# Side-chain swaps in a minibinder for ribosome-binding factor A

The target was ribosome-binding factor A from a Rhodospirillaceae bacterium.

Target sequence: MTRKHSREPSSRQLRVGEEIRHALADIFERGDMHDPDLRDALVTVTEVRLSPDLHNATAFVTRLGGGGTETLIAALGRAAPYFRRQLAHNLRLRYVPRLVFKFDTTFDDADHLDDLLRRKLGRARSENA

Starting binder sequence: QNYPLTVTQQIAIFQALKDGPFPISETRAQYQIIKSHLKDAAEDAAKDDSEDSKMTIKLADKFSKKVDYLFNSYVNRMEAREAAAKKKKLNQ

The two are predicted to dock like this:
């Protein structure tokens, strides 16, 4: 399927996503956010995905320790206009995309998979013993 | 077939490699380890119909797609950096 690119991101989507990810990481590192739900969280931006027209960006985030996920996402939503203004100043984009934050479940899913694999190994040892 | 590190540990190493100053070859090698681990886990899970095995297959597929996306994004970034470096050298 050499021409099936409607589902795969273009090189431009990937490049703009990485530029936005880096810019957001810089904003979090500087820590000039007033909201205590953002200031006190150790937030990492792990991935930014762009829509094909580059008008919408989804930023995936994690936090150290977990917990309070809904509070973090709500705080990020309240701060989205601020992040968008910062992106407008720092990047040379013709159009600054709308920004939505979602929690990155990668490590939660990895822990779940590892638990499943450990349970299977435990059963195999019990059956052999 | 034995994997000394957990999937969680493998993902953490992959994230550190792709975000650090390491050669692409190291990140690619870690990517392939994760892909092999997920493939082996899914193949082993397919041997029975337990609910745990069904979830294992589902999570392995989800992770395989996630890691593919992250690795493709990483490669795209590294190629862009290489192209920029060549352009700067030509302008000197």
């Amino acid at each position: 399927m050499t021409r099936k690119h409607s589902r795969e991101p273009s090189s431009r989507q990937l490049r703009v996503g990485e530029e936005i990810r880096h810019a957001l990481a810089d904003i979090f590192e500087r820590g000039d956010m007033h909201d205590p739900d953002l200031r006190d969280a150790l937030v990492t931006v792990t991935e930014v995905r762009l829509s094909p027209d580059l008008h919408n960006a989804t930023a995936f985030v994690t936090r150290l320790g977990g917990g309070g996920t809904e509070t973090l996402i709500a705080a990020l939503g309240r701060a989205a206009p601020y992040f968008r203004r910062q992106l407008a100043h720092n990047l040379r984009l013709r159009y600054v995309p709308r920004l939505v934050f979602k929690f990155d479940t990668t490590f939660d899913d990895a822990d779940h998979l590892d638990d499943l694999l450990r349970r299977k190994l435990g059963r195999a040892r019990s059956e052999n013993a | 077939q034995n994997y000394p590190l957990t999937v969680t540990q493998q993902i953490a190493i992959f994230q550190a490699l792709k975000d650090g100053p390491f050669p692409i070859s190291e990140t690619r090698a870690q990517y392939q380890i994760i892909k092999s681990h997920l493939k082996d886990a899914a193949e082993d899970a397919a041997k029975d119909d337990s609910e745990d095995s069904k979830m294992t297959i589902k999570l392995a597929d989800k992770f395989s797609k996630k890691v593919d996306y992250l690795f493709n994004s990483y490669v795209n970034r590294m190629e862009a950096r290489e192209a920029a470096a060549k352009k700067k050298k030509l302008n000197q």

Every structure and every change in binding described here was computed, not measured.

## Asn76 to Ala

We began in the binder's third helix, swapping Asn76 to Ala. The asparagine had hydrogen-bonded to target Ser11 and rested against Leu14.

Predicted binding came out stronger than that of the start, so this became the working design. Alanine kept the Leu14 contact without the hydrogen bond, suggesting that a small, helix-friendly residue suited this spot better than an amide.

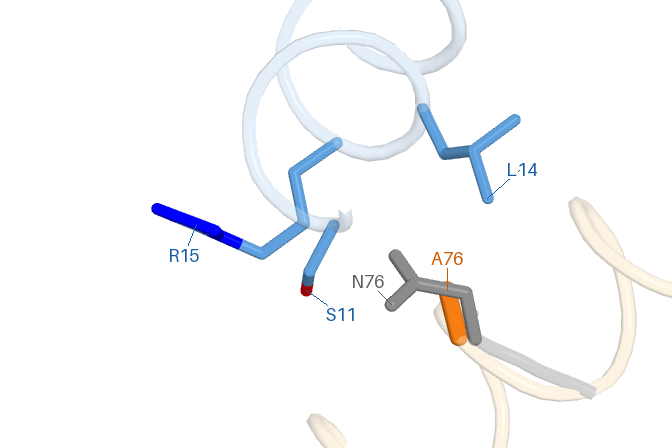
Asn76 (gray) to Ala (orange), with target Ser11, Leu14 and Arg15 in blue. These views use one predicted model apiece and draw its polar contacts as dashes; the discussion ignores those that don't recur across predictions.

## Ser73 to Met

One turn back, Ser73 hydrogen-bonded to target Glu18, and this design made it Met.

The variant was predicted to lose affinity, and serine stayed. Methionine lay against target Leu14 and Glu18, but those contacts apparently did not repay the lost bond or the added bulk.

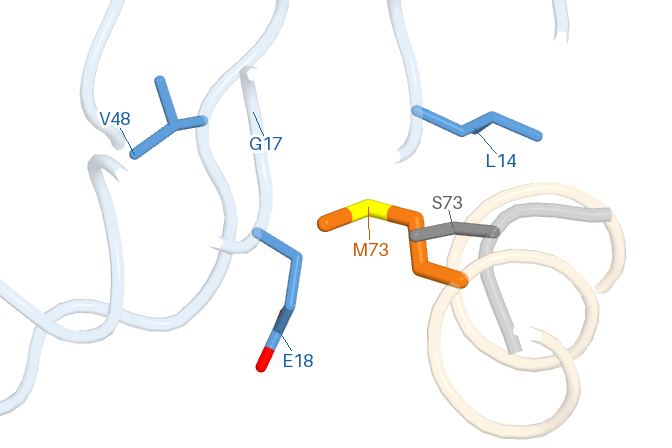
Ser73 to Met, with target Leu14, Gly17, Glu18 and Val48.

## Lys66 to Asp

Next came Lys66 to Asp, also in helix 3. The lysine formed salt bridges with target Glu47 and Asp104, hydrogen-bonded to Thr106 and sat near Arg49.

This swap was expected to leave the binder less able to bind, and it was dropped. Aspartate paired with target Arg49 but gave up the lysine's other partners, and the two nearby acids probably repelled it.

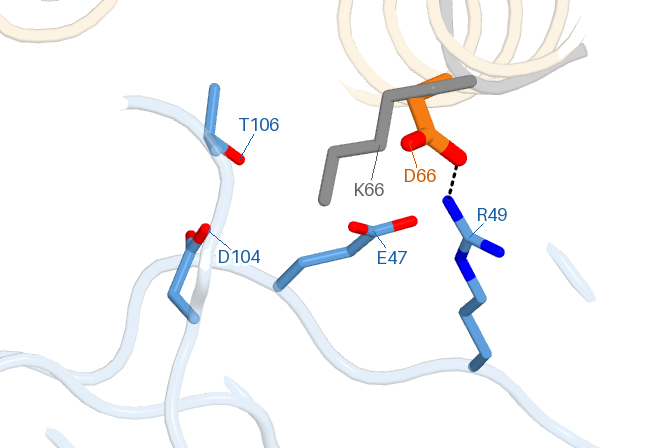
Lys66 to Asp, with target Glu47, Arg49, Asp104 and Thr106.

## Leu38 to Tyr

Over in helix 2, Leu38, which only grazed target Leu113, became Tyr.

The modelled interaction was disfavoured, so leucine remained. Tyrosine found no lasting partner on the target, and binder Ala41 lost touch with target Leu117. Perhaps the larger ring disturbed how the helices sat together.

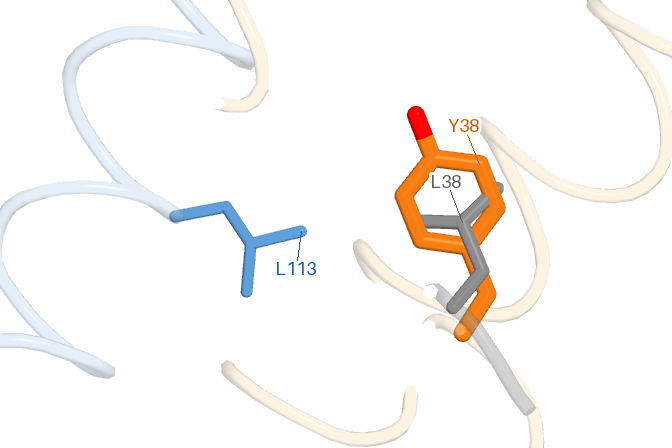
Leu38 to Tyr, with target Leu113.

## Leu70 to Gln

Back in helix 3, Leu70 leaned on target Glu47 and was swapped to Gln.

The binder's predicted hold was stronger, and Gln70 joined Ala76 in the working design. Glutamine still lay against Glu47 and now hydrogen-bonded to it as well. An amide was plausibly better company for that carboxylate than a hydrocarbon.

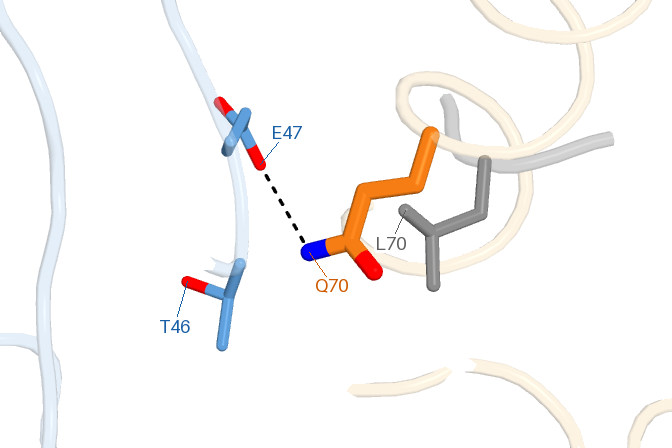
Leu70 to Gln, with target Thr46 and Glu47.

## Asp19 to Tyr

In helix 1, Asp19 made a salt bridge with target Arg21 and a hydrogen bond with His22. Here it became Tyr.

Computed binding was weaker than that of the working design, which kept its aspartate. Tyrosine hydrogen-bonded to the backbone of target Thr46 instead, seemingly a poor trade for the charge pair and the histidine contact.

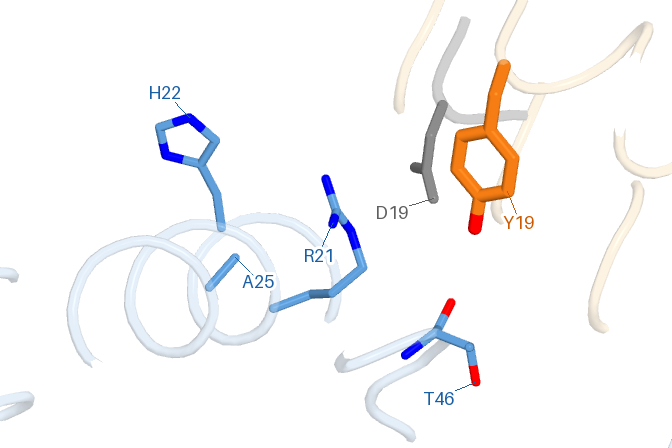
Asp19 to Tyr, with target Arg21, His22, Ala25 and Thr46.

## Val7 to Met

At the start of that helix came Val7 to Met. Valine touched target Leu113, while its backbone hydrogen-bonded to Asp114.

The variant was predicted to keep about the same affinity and was not carried forward. Methionine made both contacts too, which made sense given that one of them came from the backbone.

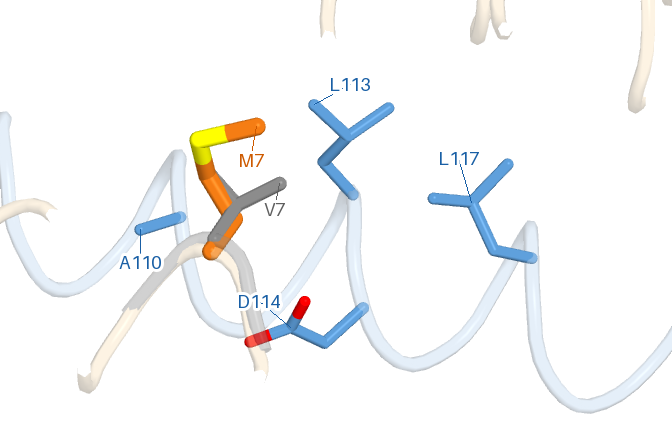
Val7 to Met, with target Ala110, Leu113, Asp114 and Leu117.

## Gln15 to Ile

Farther along helix 1, Gln15, in light contact with target Val45 and Thr46, became Ile.

In the model, this left the binder about as able to bind as before, so glutamine stayed. Isoleucine settled against target Thr44 and Phe107, but new nonpolar contact did not amount to a clear gain.

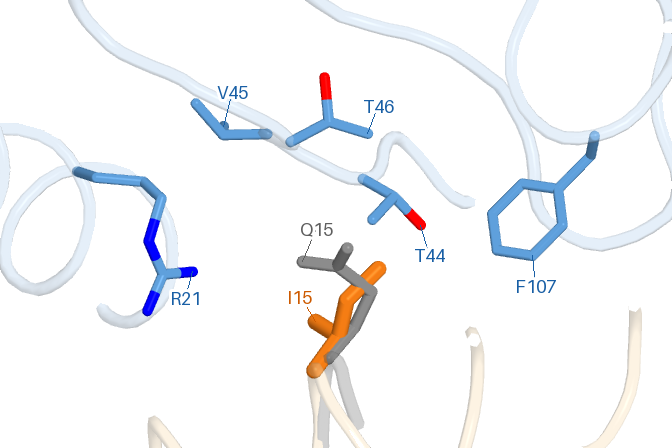
Gln15 to Ile, with target Arg21, Thr44, Val45, Thr46 and Phe107.

## Ala80 to Trp

Late in helix 3, Ala80 sat against target Arg15, and the swap was to Trp.

The predicted interaction was essentially unaffected, and alanine was retained. Tryptophan reached only the same arginine, so much of its ring may have faced solvent.

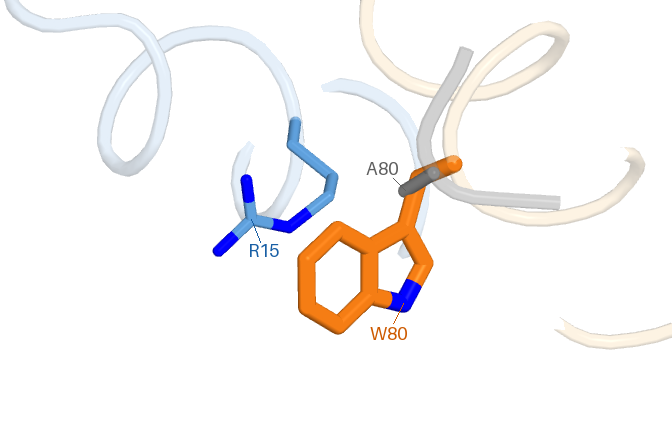
Ala80 to Trp, with target Arg15.

## Lys66 to Tyr

This design swapped Lys66 to Tyr. In the working design, the lysine's one salt bridge was now with target Asp104.

The binder's computed hold was weaker, and the swap was set aside. Tyrosine hydrogen-bonded to target Asp104 and lay against it and Thr106. A stiff, bulky ring probably fitted this polar site less well than a flexible chain.

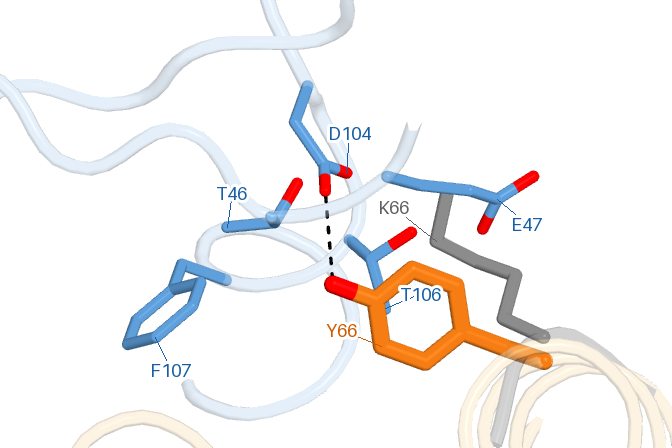
Lys66 to Tyr, with target Thr46, Glu47, Asp104, Thr106 and Phe107.

## Ala12 to Lys and Lys66 to Gln

Two swaps then came together, Ala12 to Lys in helix 1 and Lys66 to Gln. Ala12 had brushed target Phe107, and Lys66 had paired with target Asp104.

Predicted binding was on par with the working design, and neither swap was kept. Lys12 rested on Phe107, while Gln66 only skimmed target Glu47, Asp104 and Thr106. The salt bridge may have been dispensable, or one swap may have offset the other.

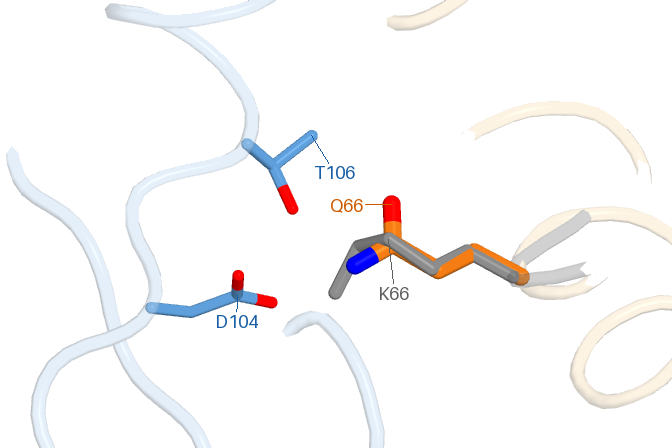
Lys66 to Gln, with target Asp104 and Thr106.

## Lys18 to Met

In helix 1, Lys18 sat close to another positive charge, target Arg21. It was swapped to Met.

The variant was predicted to lose a great deal of affinity, so lysine stayed. Methionine made no consistent contact with the target. Binder Asp19 stopped resting on target His22, and binder Arg77 lost its salt bridge to target Glu19, though other contacts formed. These shifts did not readily explain so large a loss.

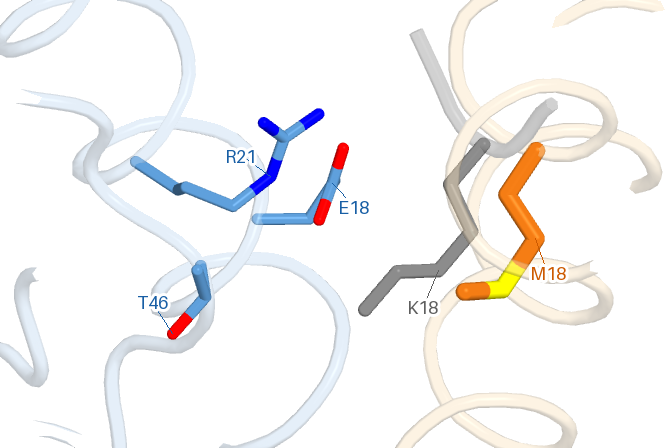
Lys18 to Met, with target Glu18, Arg21 and Thr46.

## Gln70 to Ala

Then Gln70, which touched and hydrogen-bonded to target Glu47, became Ala.

This was expected to leave the binder less able to bind, and glutamine remained. Alanine hardly reached Glu47. With both leucine and alanine behind glutamine, the hydrogen bond looked like the useful feature.

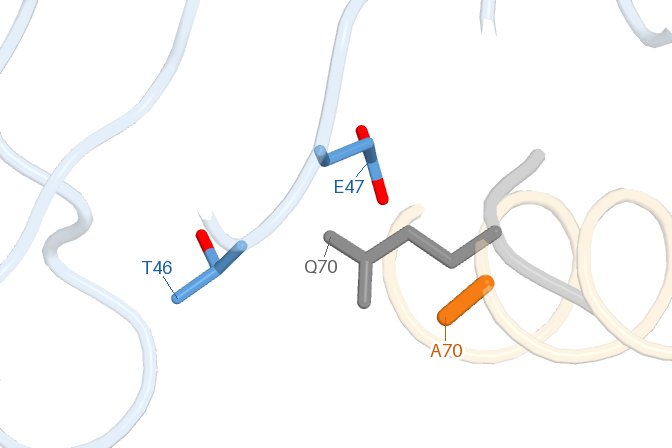
Gln70 to Ala, with target Thr46 and Glu47.

## Leu59 to Val

Earlier in helix 3, Leu59 nestled against target Asp109, His112 and Leu113. This design made it Val.

The modelled interaction was little affected, and leucine was kept. Valine held on to Asp109 and His112 but not Leu113, so that last contact seemed expendable here.

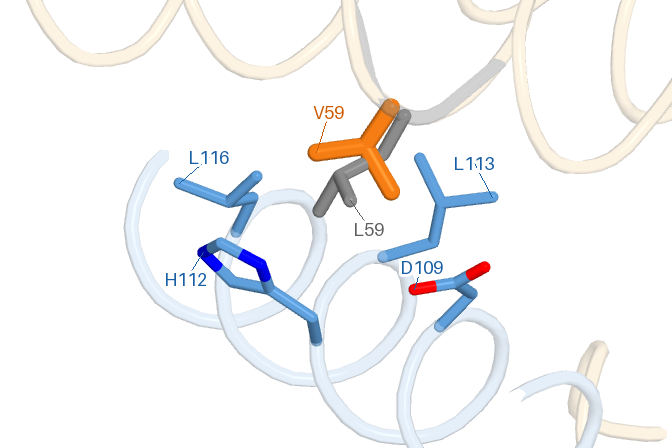
Leu59 to Val, with target Asp109, His112, Leu113 and Leu116.

## Phe63 to Leu and Arg77 to Met

Helix 3 next took Phe63 to Leu together with Arg77 to Met. Phe63 had contacted target Thr106, Asp109 and Ala110. Arg77 had stretched along target Glu18, Glu19 and His22, forming a salt bridge with Glu19.

The binder's predicted hold was stronger, and both swaps entered the working design. Leu63 kept the ring's partners and added target Leu113, while Met77 covered the arginine's neighbours without the salt bridge. A better nonpolar fit was a plausible cause, but neither swap was tried alone, so neither could take the credit.

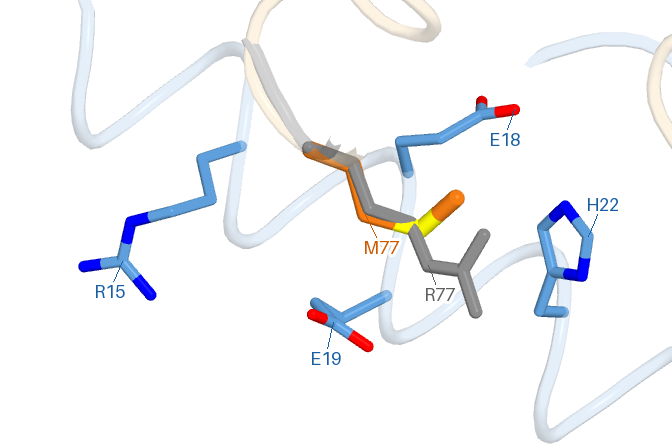
Arg77 to Met, with target Arg15, Glu18, Glu19 and His22.

## Asp52 to Met

Near the start of helix 3, Asp52 touched target Leu116 and formed a salt bridge with Arg119. It became Met.

The variant was expected to keep roughly the same affinity, and aspartate stayed. Methionine lay against target Leu116 and Lys120, perhaps making up for the lost charge pair.

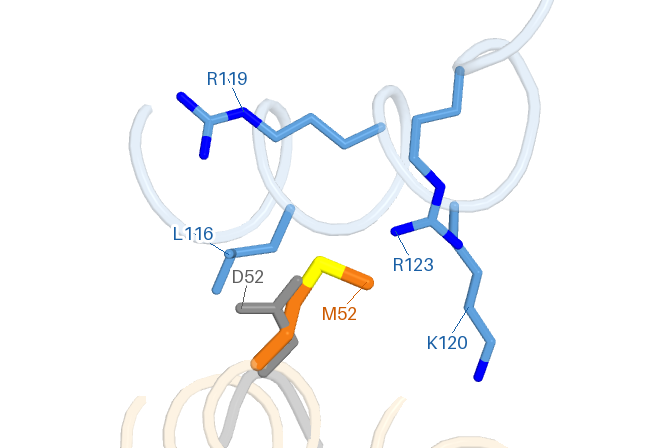
Asp52 to Met, with target Leu116, Arg119, Lys120 and Arg123.

## Phe63 to Leu, Leu70 to Gln, Asn76 to Ala and Arg77 to Met together

The best design overall carried these four swaps, all in helix 3. Its predicted binding was far stronger than that of the start, and its interface was modelled with confidence.

Final binder sequence: QNYPLTVTQQIAIFQALKDGPFPISETRAQYQIIKSHLKDAAEDAAKDDSEDSKMTIKLADKLSKKVDYQFNSYVAMMEAREAAAKKKKLNQ

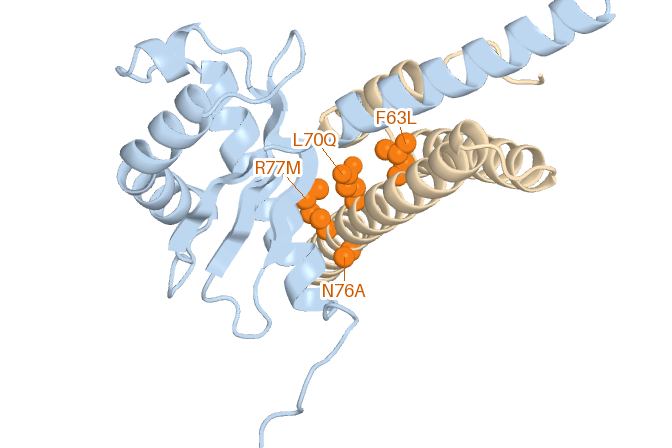
The whole final complex, with the target pale blue, the binder pale orange and side chains that differ from the start as orange spheres.

So what did this target want? The predictions favoured nonpolar side chains along its helix from Thr106 to Leu117, supplied by binder Val7, Ile11, Ala41, Met55, Leu59 and Leu63, with binder Thr8 hydrogen-bonding to target Asp111 and Asp114. Against the target helix bearing Leu14 and Glu18, they favoured a small polar Ser73 and a small nonpolar Ala76, along with Met77 when paired with Leu63. Between those regions, binder Tyr69, never varied, lay across target Pro9, Leu14, Glu47 and Arg49.

The charged patches called for polar partners: binder Gln70 for target Glu47, binder Asp19 for target Arg21, and a flexible residue such as binder Lys66 near target Asp104. Binder positions 7, 15, 52, 59 and 80 tolerated the swaps tried. The predictions argued against Asp or Tyr at binder position 66, Tyr at 19 or 38, Leu or Ala at 70, Met at 73 and, above all, Met in place of Lys18, despite the like charge beside that lysine.